The starting design was an 83-residue minibinder that laid four of its strands against a helical patch of its target, a YCII-related domain-containing protein.

Target sequence: MKFLLILQGDDTGRGEPYADLSRDVFEHTAHEAGELVGGELLADPELAVTVPGRVRATPIDAYYLIDVETPARAIELAYLLPDTRTPGRSVEIRAVMRTTAFDL

Starting binder sequence: GLLRFIVEAKGREYDFVVDVDDDGALVADEDKVAISLERSYDLGDDYRLYSFDVRINGKRYLLFVFVRKKDNKVVDVNLFELR

Folding the sequences together gives this model.
């Protein structure tokens, strides 16, 4: 099962220094288990263009794509990201739909 | 090392005491409550993360417990119901 991890929140350069915290524990753990498909750092949300108009409540600045056996594993991996313990930041977990998405 | 934390599920509080240095199994046998350690992580920013499989009244939960390494204090607890 594939999940998109969306890294979001305030990151304006005036934010908490935690925005620079290493994601190495997540990346290493997911990579070694064969669960990391990919991920990218995105441009400053202030440069984002939304069509139509500019409507986004929570800015995003990075994502990962993971391939895991269970939804529980996706949640576990997401908690390795410092974003989950940094004030004003969060990780949204979205299933990539191909067939039945959540069936525990 | 023992961890103590309170978990709220379905409007009720459950007080857990878990030894994470022993196989992680601690049976707080109280109204069909069980907890077992699934994994632990060293996060490298002065925290550890523990993941538990928790069963409360026949429901399954995934529980994440963040521990500050400096003083071994639980600093955050997150509970997710599994189906």
């Amino acid at each position: 099962m594939k999940f998109l991890l969306i890294l979001q929140g305030d990151d304006t350069g005036r934010g908490e220094p935690y925005a620079d915290l290493s994601r190495d524990v997540f990346e290493h753990t997911a990579h070694e288990a064969g669960e990391l498909v990919g991920g990218e750092l995105l441009a400053d949300p202030e440069l984002a263009v939304t069509v139509p108009g500019r409507v986004r409540a929570t800015p995003i600045d990075a994502y990962y794509l993971i391939d895991v056996e269970t939804p529980a594993r996706a949640i576990e991996l997401a908690y390795l990201l410092p974003d989950t313990r940094t004030p004003g930041r969060s990780v949204e977990i979205r299933a990539v739909m191909r067939t039945t998405a959540f069936d525990l | 090392g023992l961890l103590r934390f309170i978990v709220e599920a379905k409007g009720r509080e459950y007080d857990f005491v878990v030894d994470v240095d022993d196989d992680g199994a601690l049976v707080a046998d109280e109204d069909k409550v069980a907890i077992s350690l699934e994994r632990s992580y060293d996060l490298g920013d002065d925290y550890r993360l523990y993941s538990f499989d928790v069963r409360i009244n026949g429901k399954r939960y995934l529980l994440f417990v963040f521990v500050r390494k400096k003083d071994n204090k639980v600093v955050d607890v997150n509970l997710f119901e599994l189906r």

Much of the interface gathered around the target's Y79, which met binder residues L49, F64, F66, N78 and F80. The binder's L62, F64 and F80 covered target I75. Nearby, binder R39 formed a salt bridge with target E76, binder Y41 hydrogen-bonded to target R73 and E76, and binder L43 rested against target L80 and R85. Every structure here, and every gain, loss or unchanged result, is a computational estimate rather than a measurement.

The first step was F80->H, on the binder's sixth strand, where the phenylalanine lay against target I75 and Y79. This variant was predicted to bind far better, and it became the running best. The histidine kept both contacts and added a hydrogen bond to Y79. It probably suited the site because it offered a flat ring for packing and a polar nitrogen for the tyrosine's hydroxyl.

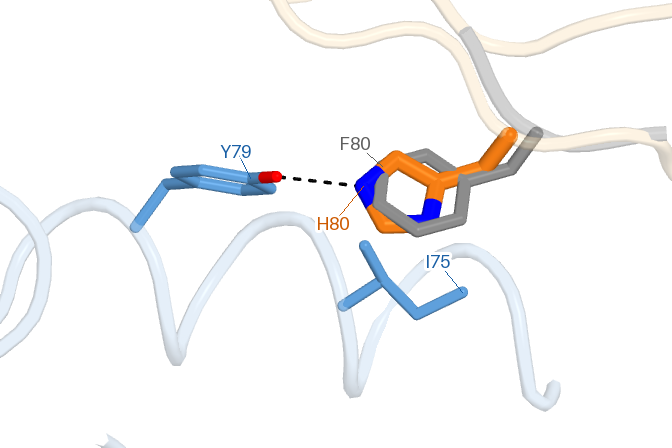
F80->H beside target I75 and Y79, with the old side chain in gray, the new one in orange and target residues in blue. These views use one predicted model apiece and draw its polar contacts as dashes; a bond that most other predictions lack is treated as absent in the text.

Next came D45->V + N78->D. Binder D45 sat in a loop with no lasting target contact, while N78, on the sixth strand, touched target Y79. Put simply, the pair made the modelled binder stick less tightly, and it was dropped. D78 hydrogen-bonded to Y79, and binder S51 gained a hydrogen bond to target E76, so the contacts alone did not explain the loss.

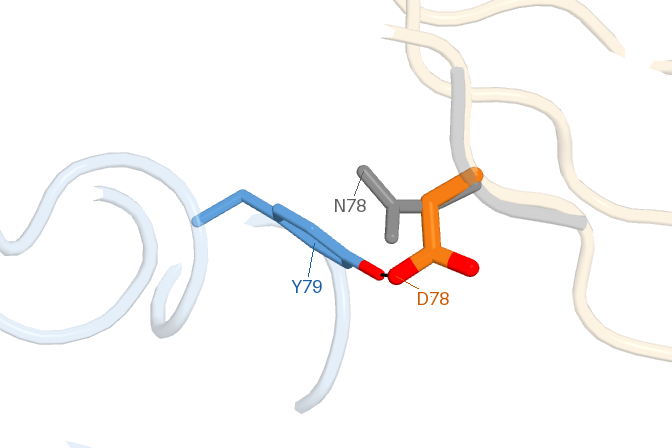
N78->D beside target Y79.

H80->M replaced the histidine that touched target I75 and hydrogen-bonded to Y79. Predicted binding moved sharply downward, and H80 stayed. The methionine reached only I75, suggesting that a flexible, nonpolar chain could serve the isoleucine but could not engage the tyrosine as the polar ring had.

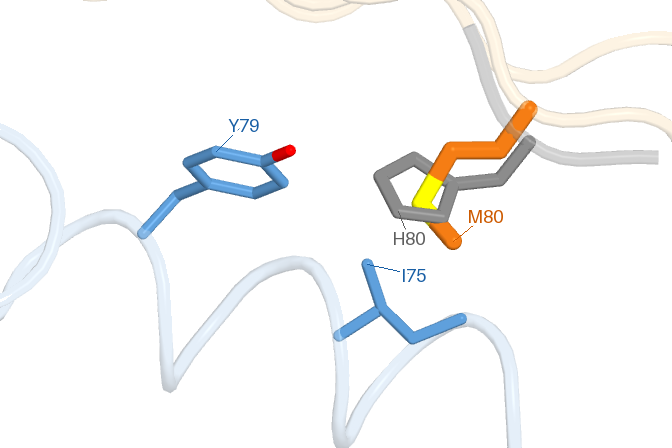
H80->M beside target I75 and Y79.

Y41->S changed a third-strand residue that hydrogen-bonded to target R73 and E76 and pressed against E76 and L80. With this replacement, the binder was expected to hold the target far more loosely, so Y41 was kept. Serine only grazed L80. Although it also carries a hydroxyl, it was presumably too short to reach the tyrosine's polar partners or cover the same surface.

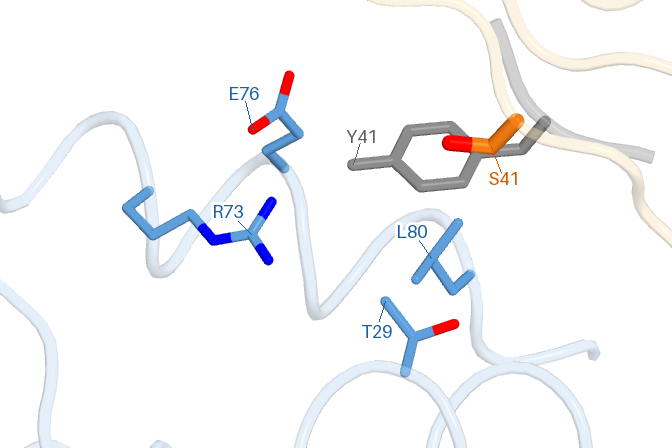
Y41->S with target T29, R73, E76 and L80.

Y41->W + H80->Y enlarged two rings, one bonded to target R73 and E76 and the other to target Y79. Compared with the running best, the pair was predicted to reduce affinity greatly and was discarded. The binder could no longer be placed reliably on the target. Larger rings may have disturbed the fit, but neither replacement could be blamed individually.

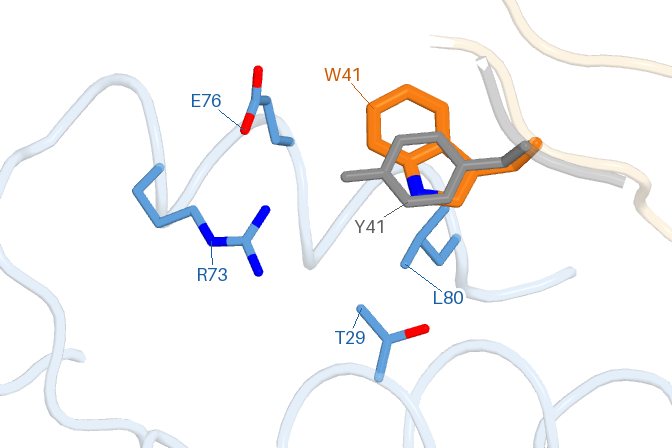
Y41->W with target T29, R73, E76 and L80.

In F64->V + N78->D, both original residues touched target Y79, and F64, on the fifth strand, also met I75 and E76. For this variant, computed binding was about the same, and the running best stood. V64 touched only Y79, and D78 hydrogen-bonded to it. Binder S51 and L62 picked up contacts with target E76, while binder L43 lost target L80 and R85. These gains and losses may have cancelled.

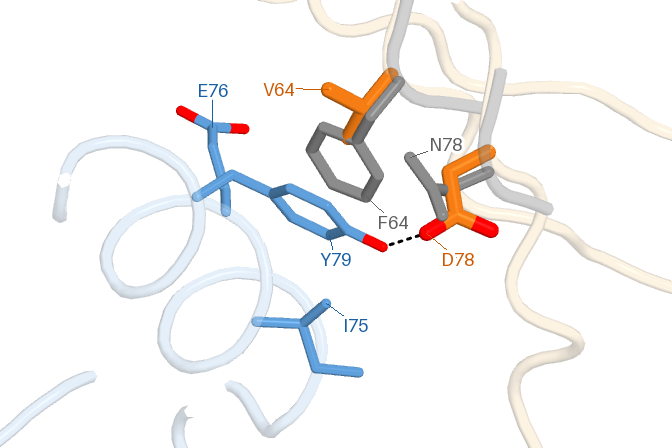
F64->V + N78->D with target I75, E76 and Y79.

R39->Y + N78->E altered the third-strand arginine that paired with target E76, close to the like charge of target R73, and the asparagine beside target Y79. In short, the binder was predicted to stick far less tightly, and neither replacement was kept. Y39 still touched E76 and E78 still touched Y79, but the salt bridge was gone. Its loss was a plausible cause, though the new charge at position 78 may have contributed.

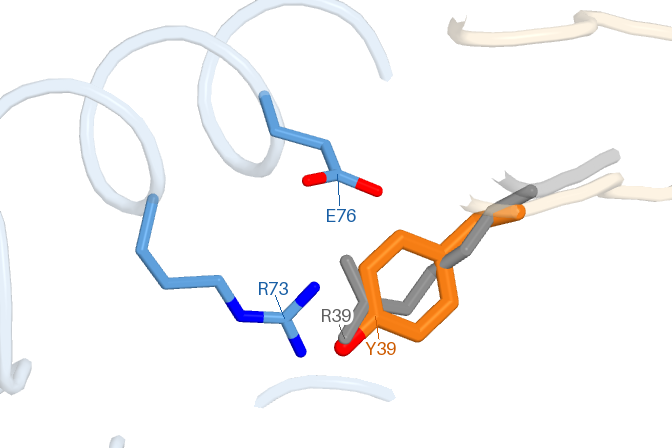
R39->Y beside target R73 and E76.

D22->K reversed a charge in a binder loop that had no regular contact with the target. Modelled binding moved neither up nor down to any real degree, and D22 remained. The lysine found no partner either, so the position was probably too remote to matter.

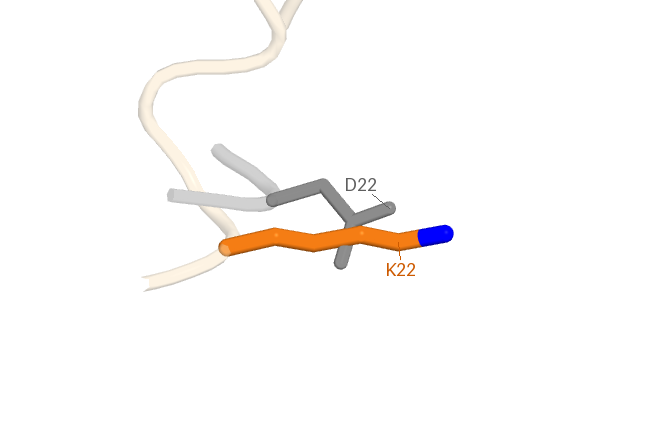
D22->K, with no target residue near enough to be drawn.

D45->K made the same reversal at another loop position without a steady target partner. With lysine in place, the binder was expected to bind much as before, and the running best was unchanged. K45 brushed target D20, and binder Y47 met target Y18. These peripheral contacts apparently added little, perhaps because water weakens the attraction between exposed charges.

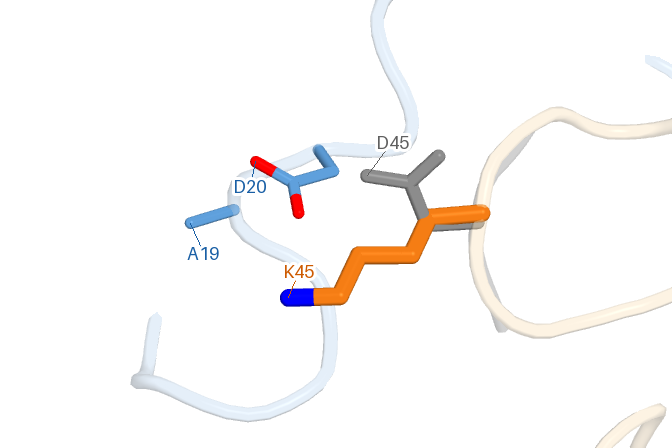
D45->K near target A19 and D20.

The following step was F66->L + H80->F. In the running best, fifth-strand F66 leaned on target Y79 and R85, while H80 engaged I75 and Y79. The pair was predicted to cut affinity steeply and was set aside. L66 only skimmed R85, and F80 lay against target P71, A72 and I75. Both positions had let go of Y79, and a new hydrogen bond to it from binder D76 seemingly could not compensate. Undoing the first step likely accounted for much of the loss.

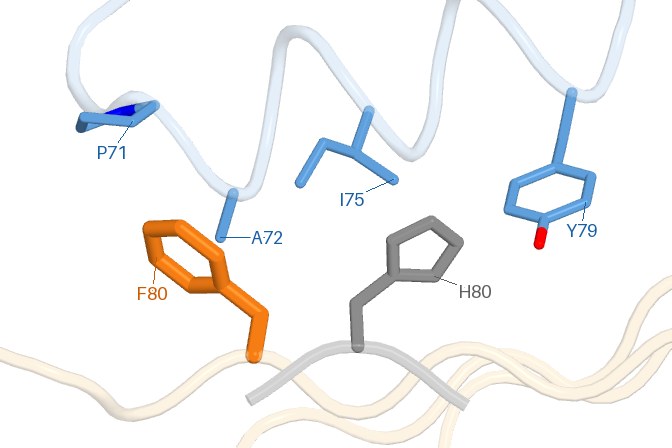
H80->F with target P71, A72, I75 and Y79.

D45->N + N78->Q neutralized the unpartnered loop aspartate and lengthened the amide that touched target Y79. The resulting interface was computed to bind about as well, and the variant was not carried forward. Q78 kept the Y79 contact, while N45 made only glancing contact with target D20 and L21. Either amide seemed able to do the job at position 78.

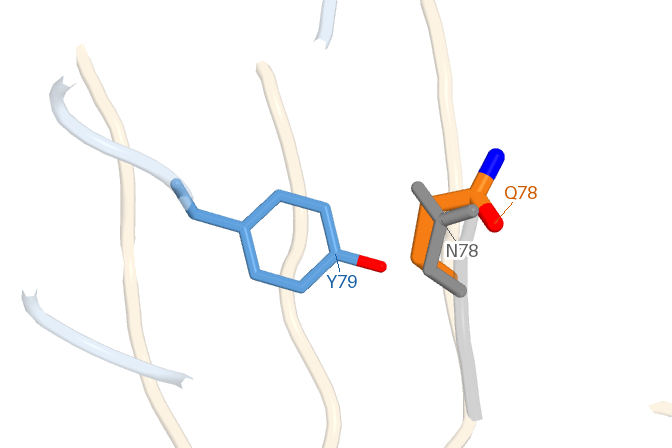
N78->Q beside target Y79.

R39->N + F64->N put asparagine in place of both the salt-bridge partner of target E76 and the ring spanning target I75, E76 and Y79. Put plainly, the modelled binder stuck far less tightly, and the pair was dropped. No dependable bound arrangement emerged. Removing a charge pair and a nonpolar contact together may have left too little to hold the binder, though their shares could not be separated.

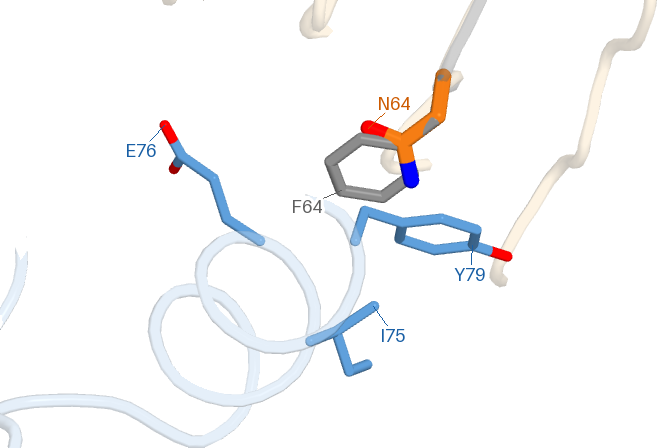
F64->N, overlaid on the earlier design's pose, with target I75, E76 and Y79.

F64->R changed only that ring over target I75, E76 and Y79. Relative to the running best, predicted binding fell a long way, and F64 stayed. The binder's position was again uncertain, leaving no new contacts to interpret. Arginine could in principle pair with E76, but a long, charged side chain was probably hard to accommodate among the surrounding nonpolar groups.

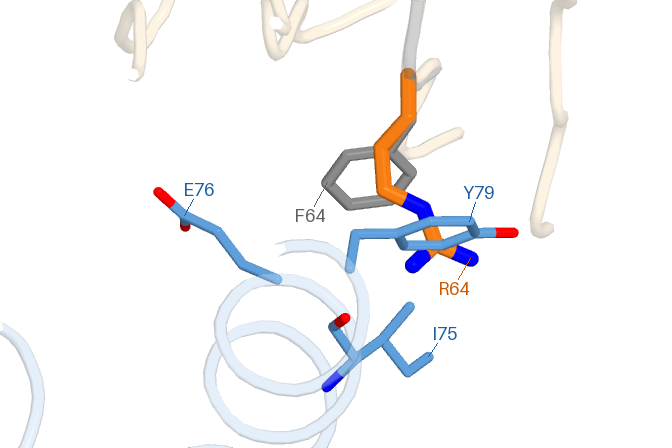
F64->R, overlaid on the earlier design's pose, with target I75, E76 and Y79.

L43->A + D46->G trimmed two loop residues, of which L43 touched target L80 and R85 and D46 had no consistent contact. After this change, the binder was expected to hold on about as before, and the running best stood. A43 lightly touched target V25, L80 and R85. Meanwhile, binder D45 formed a salt bridge with R85, and binder Y41 and L49 gained contacts with target T29 and L80, respectively. Those adjustments may have made up for the leucine.

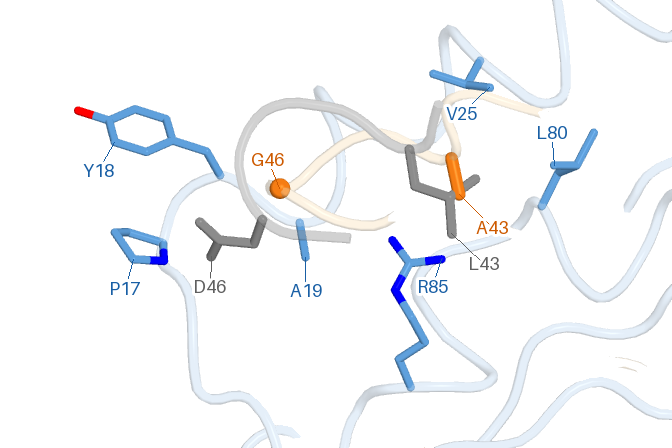
L43->A + D46->G with target residues including Y18, V25, L80 and R85.

D46->E + F66->I lengthened the same loop aspartate and replaced the ring lying against target Y79 and R85. The pair was predicted to roughly preserve affinity and was not adopted. E46 stayed clear of the target, while I66 met target Y18 and R85. Binder L43 lost its contacts and H80 its hydrogen bond, but binder Y41, Y47 and S51 gained contacts with target T29, Y18 and E76, respectively. Even the H80 bond could apparently be traded for enough contact elsewhere.

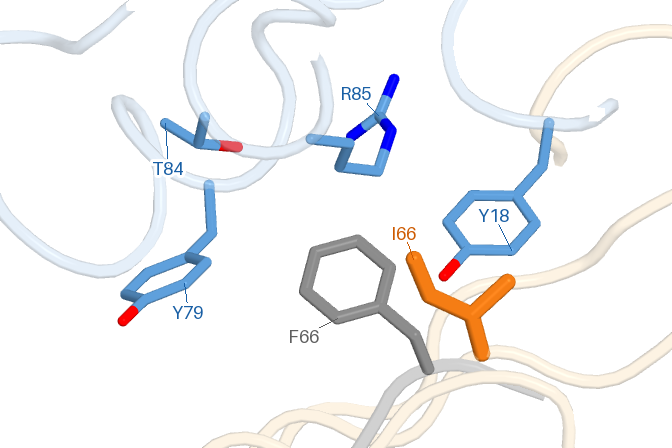
F66->I with target Y18, Y79, T84 and R85.

F66->M was a single replacement of that ring beside target Y79 and R85. This variant was computed to bind worse, so F66 was retained. Methionine held on to R85 alone. Losing Y79 was the likely cost, this time without the offsetting contacts seen in the isoleucine variant.

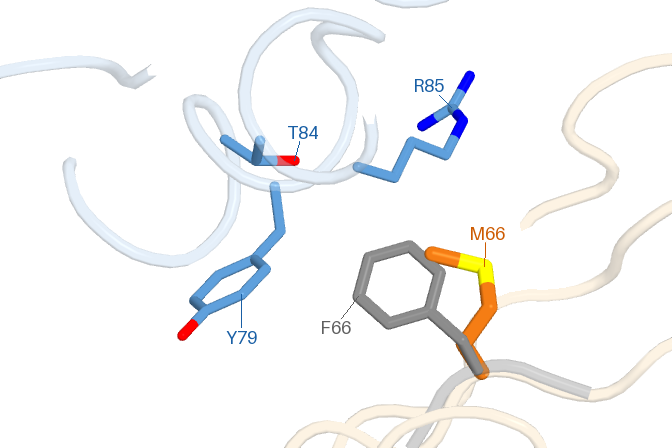
F66->M with target Y79, T84 and R85.

F64->I + R83->N changed the ring over target I75, E76 and Y79 along with the binder's terminal residue, which had no stable target contact. In simple terms, the binder was predicted to stick more tightly, and both replacements entered the running best. I64 touched only Y79, and N83 remained unengaged. Binder S51 hydrogen-bonded to target E76, and both S51 and L62 settled against that glutamate, although binder L43 lost target L80.

A smaller, branched side chain may have let its neighbors close in on E76, as also happened in the valine variant. Still, neither replacement was tried alone, and the S51 bond had also appeared in variants that brought no predicted gain.

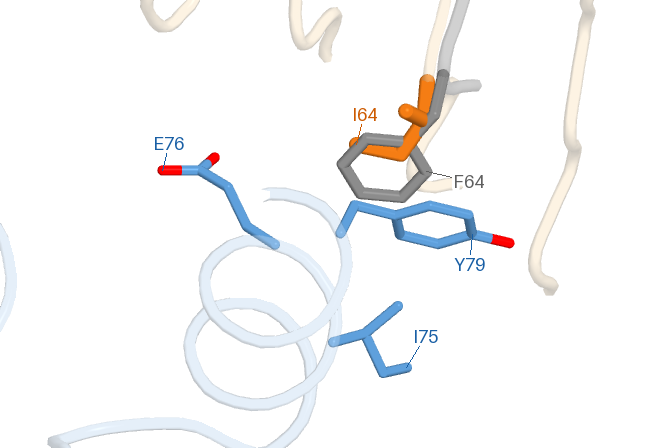
F64->I with target I75, E76 and Y79.

R39->D + I64->Y reversed the charge paired with target E76 and put a large ring in place of the isoleucine touching target Y79. Computed binding dropped far below the running best, and the pair was rejected. No trustworthy placement of the binder was found. Aspartate may have repelled E76, and tyrosine may have crowded the interface or buried its hydroxyl, but the two effects could not be told apart.

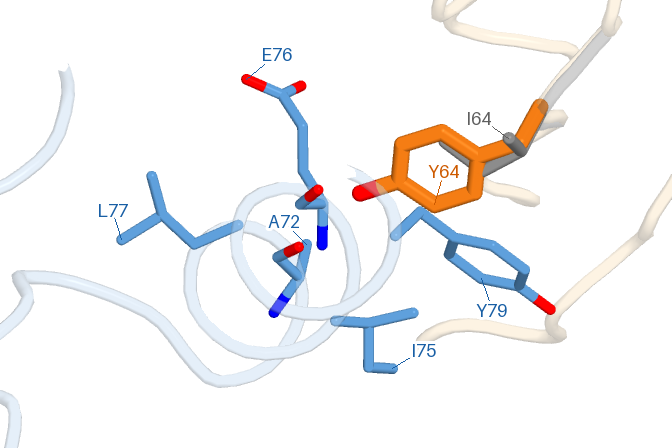
I64->Y, overlaid on the earlier design's pose, with target A72, I75, E76, L77 and Y79.

The best design overall carried F80->H + F64->I + R83->N. It had a confidently modelled interface and was predicted to bind far better than the starting design.

Final binder sequence: GLLRFIVEAKGREYDFVVDVDDDGALVADEDKVAISLERSYDLGDDYRLYSFDVRINGKRYLLIVFVRKKDNKVVDVNLHELN

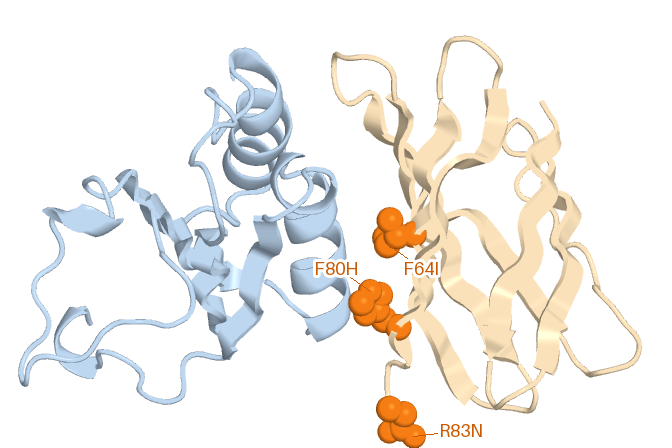
The final complex, with the target in pale blue, the binder in pale orange and the side chains that differ from the start as orange spheres.

For this target, the predictions favored a binder that surrounded Y79 and supplied polar partners for E76. Around target Y79, the clearest preference was histidine at binder position 80, which combined ring packing with a hydrogen bond where phenylalanine and methionine did not. It was supported by an aromatic F66, a nonpolar L49 and an amide at position 78. Position 64 favored a hydrophobic side chain, with isoleucine in the best design. Around target E76, the preferred binder residues were a positive R39 and a Y41 long enough to both pack and hydrogen-bond, with S51 and L62 alongside.

The predictions argued against shrinking binder Y41 to serine, placing arginine at position 64, or giving up Y79 contacts without compensation. Every variant lacking R39 also fared far worse, as did those with asparagine or tyrosine at 64 or larger rings at 41 and 80, though each carried two replacements. Binder loop positions 22, 43, 45 and 46 were mostly tolerant, but none of the changes tried there improved predicted binding.